Client: What chemical problem does this site pose for a binder?

Consultant: It mixes charged side chains, which are costly to take out of water, with small and nonpolar residues that invite close packing. A binder has to accommodate both on a mostly helical surface.

Client: The target is a DnaD N-terminal domain-containing protein from Gammaproteobacteria: MTQDASASSSGEQKAAPKKTDAFTQKWGKSTKSAGWTAIPNILIYRQKSLGLSPLDLNILLHLMTYWWQDEQKPYPSKATLAQAIGVTSGTIQKRIRGMEAAGFIKRIERRRESNRSDTNEYDLSPLRDLLLPHAEEELRERRKKHAERQKRKTTVTKPSSE

The starting design is a 74-residue minibinder: MSEELREKLERELEELAPEAVKVARELGQDEEQSALNYFRMRAGTLLIDEGLSEKEAMEMIEEEWERLAPKYFN

In silico complex, binder last:
Amino acid sequence: MTQDASASSSGEQKAAPKKTDAFTQKWGKSTKSAGWTAIPNILIYRQKSLGLSPLDLNILLHLMTYWWQDEQKPYPSKATLAQAIGVTSGTIQKRIRGMEAAGFIKRIERRRESNRSDTNEYDLSPLRDLLLPHAEEELRERRKKHAERQKRKTTVTKPSSE
Amino acid sequence: MSEELREKLERELEELAPEAVKVARELGQDEEQSALNYFRMRAGTLLIDEGLSEKEAMEMIEEEWERLAPKYFN
């Protein structure tokens, strides 16, 4: 369970306890070592405008912990997701199928000819594609706000009465 | 599928559009695109509950959006 080193480190020796990264400072070593998944803030910021329910977002967060790693781990069963989230597996199935129908995720059919009952894999690239214009707009808004602050700062520092 | 389902989808669009537009305005986003995202999710859930496959639902959603959107946008 040492996969989180890729997010914070350069691969150097982690023998220097005084160089604690921000994640470790906030969450502690054990939590970091247990694993973590990067979540784009834009998904969180725009969940309402994307039409995602809280349950949909929760399911997507779980799927992201597997999708992030590319085939490194089998995806959880719907029963496993249901247990983790605290709803029925039928509820999980309905939401996942709804998100598939809506074009937010895509089911991977690698094993359709052999045994397709054990695990489903999901491609979240449709969600990534849906997020892209939101991220670009957010960056434009940040640049616009930064430029406006620089203009106001310059205006205030110039003596208007002078 | 049935005309009843098409009527349900139109009601969903009528109900969701004000909120989708409000959210898009708050975020500086395209109003029609926001409504499309809301429609896809609501219609997807409804059609799956009505027994359509994911592919059937995606197709019907696309067809109904093309038919309905001009009434509300552009």
């Amino acid at each position: 369970m040492t996969q989180d080193a890729s997010a914070s480190s350069s691969g150097e020796q982690k023998a220097a306890p005084k160089k604690t990264d921000a994640f470790t400072q906030k969450w502690g070593k054990s939590t970091k070592s247990a694993g973590w998944t990067a979540i784009p803030n834009i998904l969180i910021y725009r969940q309402k405008s994307l039409g995602l329910s809280p349950l949909d977002l929760n399911i997507l967060l779980h799927l992201m912990t597997y999708w992030w790693q590319d085939e490194q781990k089998p995806y959880p069963s719907k029963a496993t997701l249901a247990q983790a989230i605290g709803v029925t597996s039928g509820t999980i199935q309905k939401r996942i199928r709804g998100m598939e129908a809506a074009g937010f995720i895509k089911r991977i059919e690698r094993r359709r000819e052999s045994n397709r009952s054990d695990t489903n894999e999901y491609d979240l690239s449709p969600l990534r594609d849906l997020l892209l214009p939101h991220a670009e707009e957010e960056l434009r808004e940040r640049r616009k706000k930064h430029a406006e602050r620089q203009k106001r700062k310059t205006t205030v520092t110039k003596p208007s009465s002078e | 599928m049935s005309e009843e389902l098409r009527e349900k989808l139109e009601r969903e669009l009528e109900e969701l559009a004000p909120e989708a537009v409000k959210v898009a305005r708050e975020l500086g986003q395209d109003e029609e695109q926001s409504a499309l995202n809301y429609f896809r999710m609501r219609a997807g859930t409804l059609l799956i509950d009505e027994g359509l496959s994911e592919k059937e639902a995606m197709e019907m959603i696309e067809e109904e959006w093309e038919r309905l959107a001009p009434k509300y946008f552009n």

Consultant: All the structures and binding effects we discuss are computed, not measured. Each round mutates the template, meaning the best design so far, and is judged against it.

Client: Up, down or flat: binding after Glu19Met + Glu54Gln?

Consultant: Predicted down. In the template, binder Glu19 forms a salt bridge with target Lys48, and binder Glu54 with target Arg97. Both charges disappear, and the variant cannot be placed reliably on the target. This round alone cannot apportion the blame.

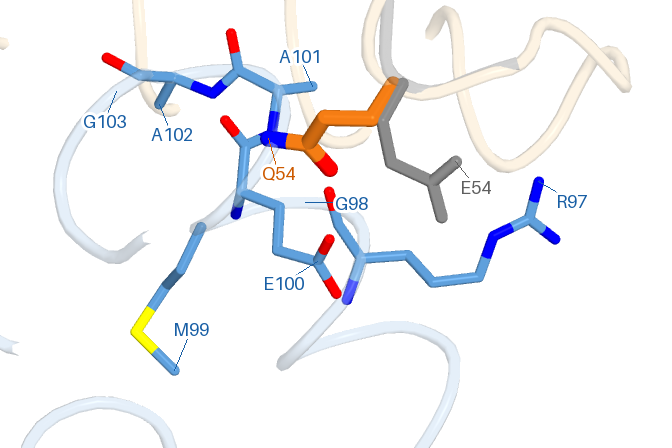
Glu54Gln overlaid on the template's pose, with the old side chain gray, the new one orange, and target residues including Arg97 and Glu100 blue. Throughout, dashed lines are the polar contacts of just the one model drawn; some don't hold up in repeat predictions, and the text doesn't count them.

Client: Sort Glu54Gln alone: stronger binder, weaker binder or no change?

Consultant: A weaker binder is predicted. Binder Glu54 lies against target Arg97 and Glu100, so a neutral amide removes both an attraction and a repulsion. With no dependable structure for the variant, the cause stays open.

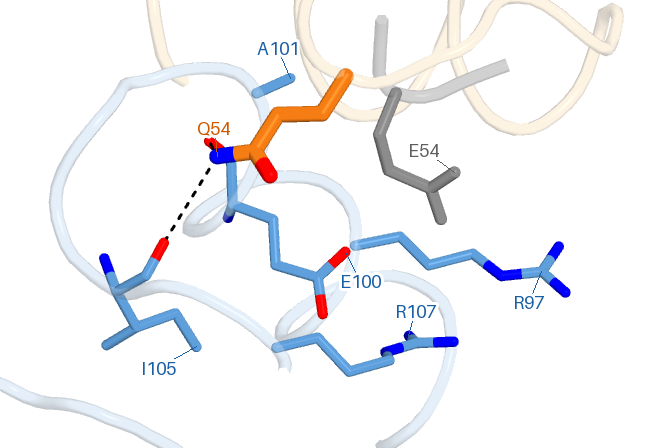
Glu54Gln beside target Arg97, Glu100 and Arg107.

Client: How does Met41Val + Lys55Asp affect complex formation?

Consultant: It is predicted to be disfavoured, with no clear binding mode. Binder Met41, on helix 2, rests against target Gly51, Met99 and Phe104, while binder Lys55, on helix 3, has no lasting contact. Valine may be too short for that nonpolar patch, though the charge reversal could also contribute.

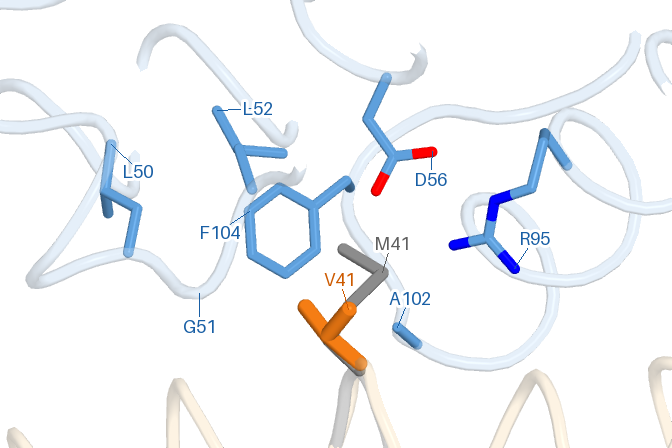
Met41Val overlaid near target Gly51, Leu52 and Phe104.

Client: Is Glu54Tyr expected to keep, gain or lose binding?

Consultant: It is expected to lose binding. A bulky aromatic ring replaces the acid beside target Arg97 and Glu100. It may fit poorly there, but no trustworthy pose emerges to confirm that. The starting design remains the template.

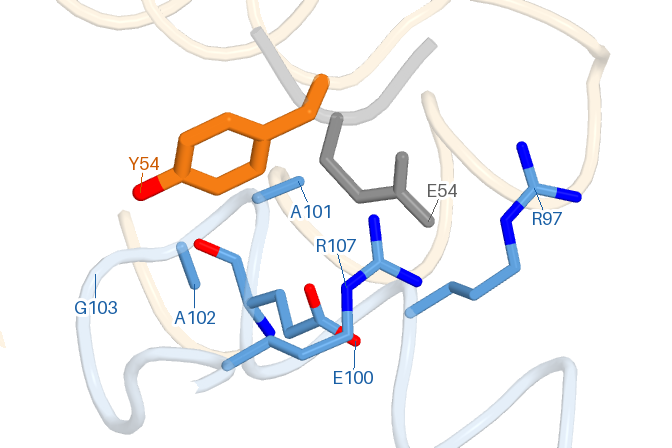
Glu54Tyr overlaid near target Arg97, Glu100 and Ala101.

Client: Does Asn37His make it bind better?

Consultant: Yes, predicted binding rises sharply, and this becomes the template. On binder helix 2, Asn37 touches target Leu50, whereas His37 lies against target Leu130 and hydrogen-bonds to His134. The imidazole plausibly suits this spot by offering both a flat face and a polar nitrogen.

Elsewhere, binder Leu27, Met41 and Arg42 gain contacts with target Ser49, Leu52 and Gly51, respectively, while binder Thr45 loses its hydrogen bond to target Arg95.

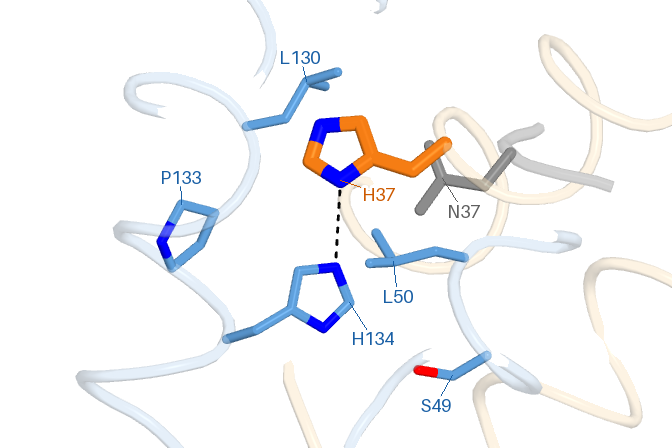
Asn37His with target Leu50, Leu130 and His134.

Client: Is Met41Gly expected to increase affinity?

Consultant: No, a large decrease is expected. Binder Met41 now nestles among target Gly51, Leu52, Met99 and Phe104. Glycine only grazes that area, the binder shifts, and its Gln29 leaves target Glu137. Lost nonpolar packing is the likely cause, and glycine may also loosen the helix.

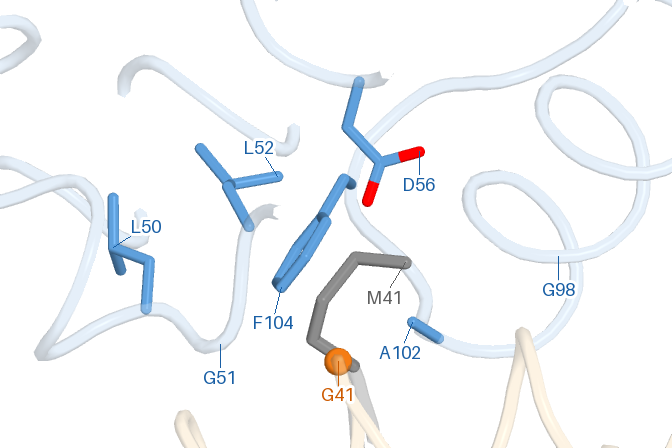
Met41Gly with target Gly51, Leu52 and Phe104.

Client: Up, down or flat after Tyr38Glu?

Consultant: Predicted binding is far down. Binder Tyr38, on helix 2, covers target Ser49 and Gly51, and the variant finds no convincing placement. A carboxylate is probably a poor substitute for a broad ring against these small, uncharged residues.

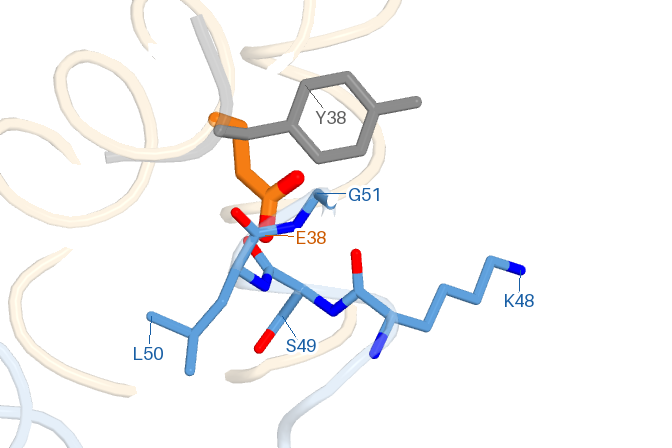
Tyr38Glu overlaid near target Lys48, Ser49 and Gly51.

Client: Which bin for Asp49Asn + Met58Asp: stronger, weaker or unchanged?

Consultant: Much weaker, by prediction, and the pose is uncertain. In the template, binder Asp49 pairs with target Arg95, and binder Met58 touches target Ala101. One mutation removes a salt-bridging charge, and the other puts a charge beside a methyl group. Either could be costly.

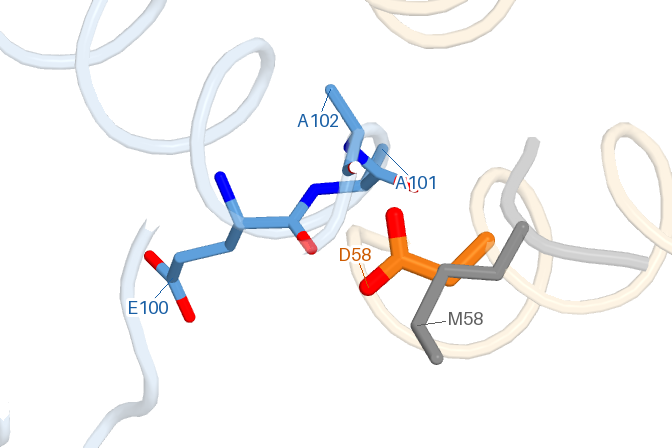
Met58Asp overlaid near target Glu100, Ala101 and Ala102.

Client: What does Ile61Val do to complex formation?

Consultant: It is predicted to be strongly disfavoured. Binder Ile61, on helix 3, only brushes target Ala101. Valine has no lasting contact, and the binder sits differently. So slight a contact does not explain so large a loss, though altered packing within the binder might.

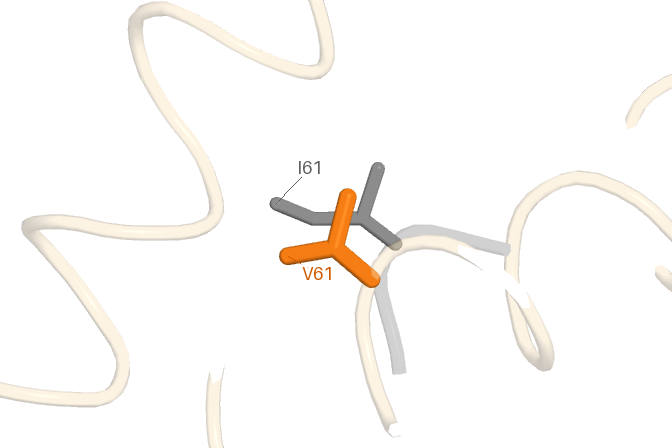
Ile61Val, with the old binder overlaid on the new pose and no target residue close enough to draw.

Client: Should Gln29Glu + Met58Ala keep, gain or lose binding?

Consultant: It is predicted to gain binding, and both mutations join His37 in the template. Binder Gln29, in a loop, touches target Glu137, while Glu29 has no steady partner. On binder helix 3, Ala58 keeps methionine's contact with target Ala101, so a small side chain appears sufficient. These contacts don't explain the gain, and neither mutation can be credited alone.

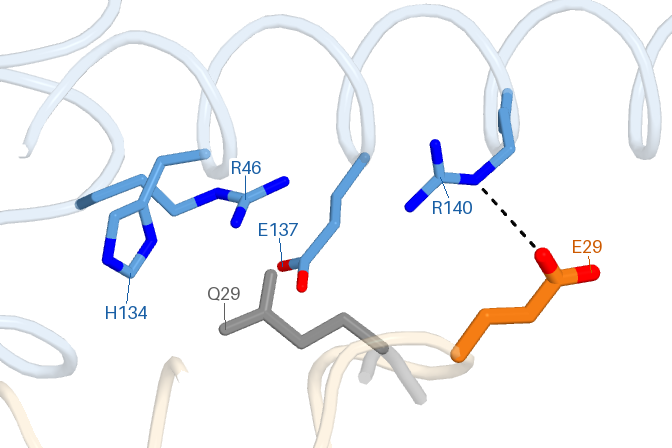
Gln29Glu near target Arg46, His134 and Glu137.

Client: Does Arg42Val make it bind better?

Consultant: No, it is predicted to bind worse. Binder Arg42, on helix 2, forms a salt bridge with target Asp56 and a hydrogen bond to the target backbone at Gly51. Valine can make neither and merely skims that glycine, which probably accounts for the decline.

Binder Asp49 also loses its bridge to target Arg95, and binder Leu52 its backbone hydrogen bond to target Arg97, although binder Thr45 gains contact with target Arg95.

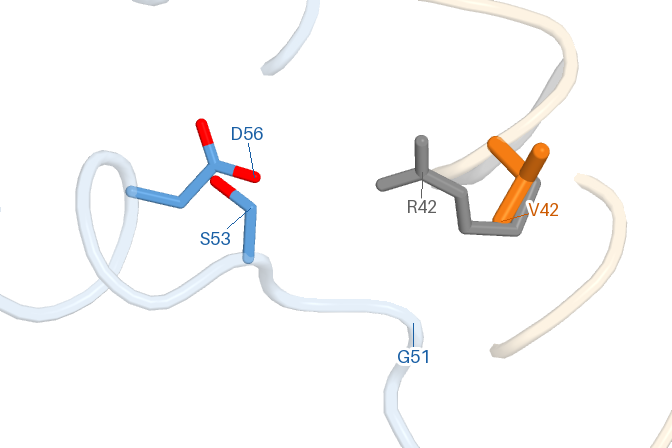
Arg42Val with target Gly51, Ser53 and Asp56.

Client: Is Glu31Gly expected to increase affinity?

Consultant: No, essentially no change is expected. Neither residue engages the target from this position on binder helix 2. The template keeps Glu31.

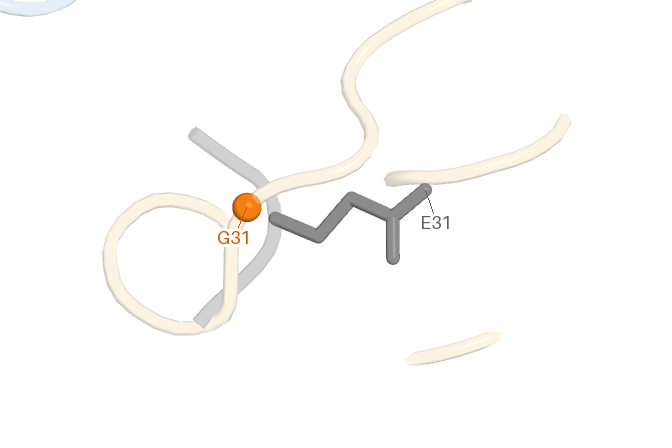
Glu31Gly, with no target residue close enough to draw.

Client: Binding after Glu54Val: up, down or flat?

Consultant: Predicted up, and Val54 enters the template. By this stage binder Glu54 bridges to target Arg97 and Arg107 but also sits near the like charge of Glu100. Valine gives up the bridges, stays against target Arg97 and Glu100, and adds Ala101. Binder Leu52 loses its backbone hydrogen bond to target Arg97.

Compact nonpolar packing may be the advantage. Removing the charge seems insufficient, since glutamine and tyrosine do that too and fare worse, albeit on the starting template.

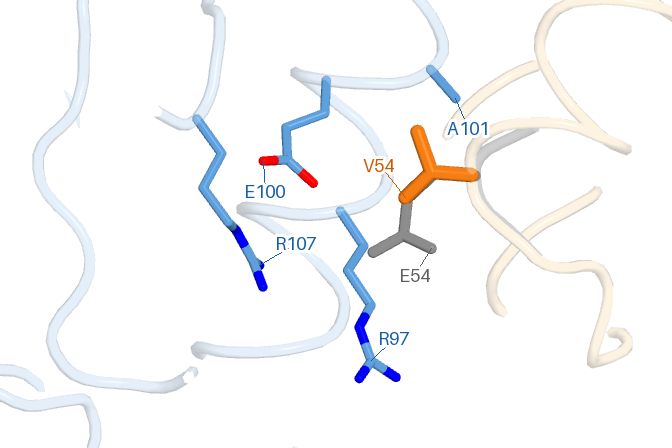
Glu54Val with target Arg97, Glu100, Ala101 and Arg107.

Client: Sort Tyr38Asn: stronger, weaker or no change?

Consultant: Weaker in the prediction. Binder Asn38 still touches target Ser49 and hydrogen-bonds to the target backbone at Lys48 and Ser49, but lacks tyrosine's contact with Gly51. Binder Arg42 also lets go of that glycine, and binder Glu26 loses its salt bridge to target Lys48.

New contacts from binder Thr45 to target Arg95 and binder Ile61 to target Ala101 apparently do not compensate. Together with the glutamate result, this suggests that the ring's coverage matters more than extra polar bonds.

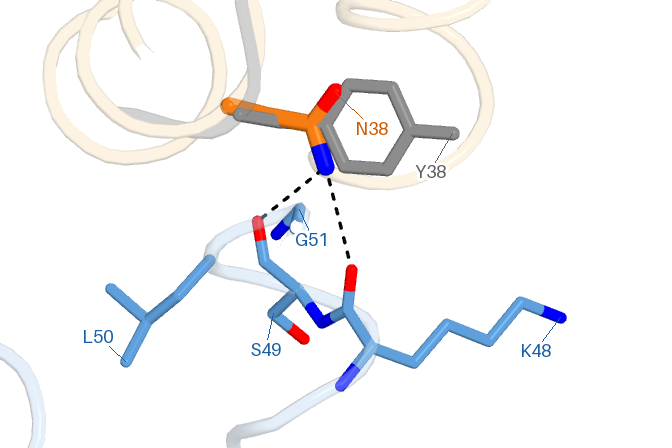
Tyr38Asn with target Lys48, Ser49 and Gly51.

Client: Predict the effect of Asp30Pro on complex formation.

Consultant: It is predicted to be about unaffected. This binder loop position has no persistent target contact before or after, and seems to tolerate proline's rigidity. The mutation is not carried forward.

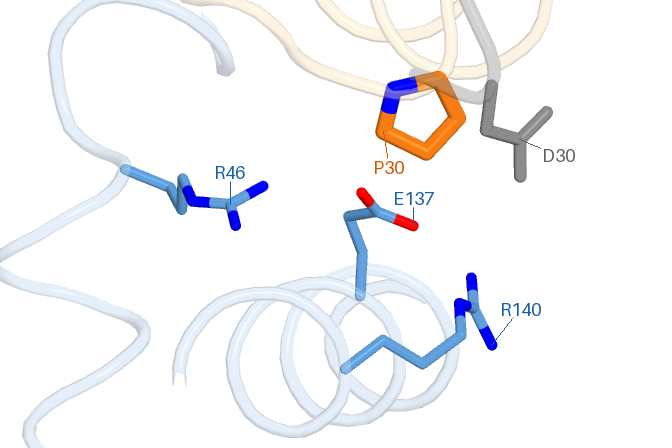
Asp30Pro near target Arg46, Glu137 and Arg140.

Client: Would Glu29Tyr + Glu64Tyr keep, gain or lose binding?

Consultant: It is expected to keep about the same binding, so the template stands. Binder Glu29 hardly reaches target Glu137, whereas Tyr29 lies against target His134 and Glu137 and hydrogen-bonds to Arg46 and His134. However, binder His37 loses its own bond to target His134, and binder Gln33 leaves target Pro133, so gains and losses may cancel. Binder position 64, on helix 3, has no steady contact either way.

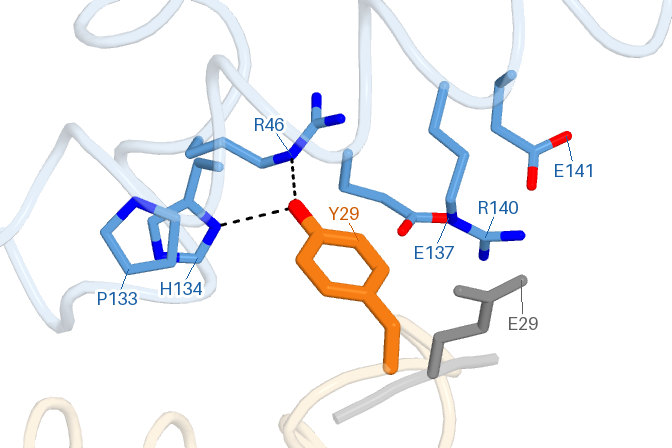
Glu29Tyr with target Arg46, His134 and Glu137.

Client: Does Ile48Lys make it bind better?

Consultant: No, predicted binding is far worse, with no credible bound arrangement. Binder Ile48, on helix 2, sits against target Lys94, Arg97, Gly98 and Ala101. Lysine probably spoils that snug fit while bringing a positive charge to an already positive patch.

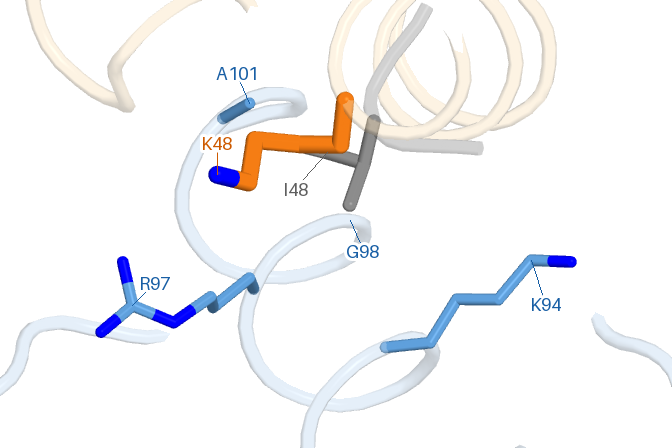
Ile48Lys overlaid near target Lys94, Arg97, Gly98 and Ala101.

Client: Which design comes out best overall?

Consultant: The one carrying Gln29Glu + Asn37His + Glu54Val + Met58Ala. It is predicted to bind far better than the start, and its interface is modelled with confidence.

Its sequence is: MSEELREKLERELEELAPEAVKVARELGEDEEQSALHYFRMRAGTLLIDEGLSVKEAAEMIEEEWERLAPKYFN

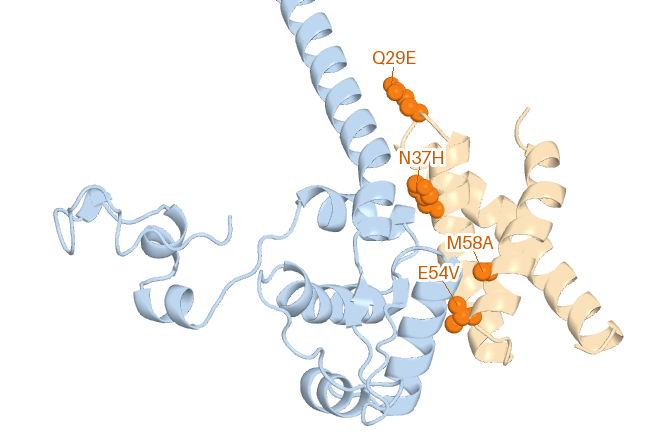
The final complex, with the target pale blue, the binder pale orange and the side chains that differ from the start as orange spheres.

Client: So what does this target want from a binder?

Consultant: The predictions favour an interface built on binder helix 2. Position 37 suits histidine, which meets target Leu130 and His134. Position 38 prefers an aromatic ring over target Ser49 and Gly51, position 41 a long nonpolar chain reaching target Met99 and Phe104, and position 48 a branched hydrophobe against target Gly98 and Ala101. Position 42 suits arginine, paired with target Asp56.

Around that core, binder Glu26 and Asp49 pair with target Lys48 and Arg95, though neither is tested alone. Binder helix 3 does best with compact valine at 54, accepts alanine at 58, and prefers isoleucine to valine at 61 despite little direct contact.

The predictions argue against stripping the side chain from binder position 41, replacing the ring at 38 with a smaller polar group, removing the arginine at 42, or putting positive charge at 48. The mutations at 30 and 31 offer nothing, and new hydrogen bonds bring no predicted gain in the rounds where established contacts are lost alongside them.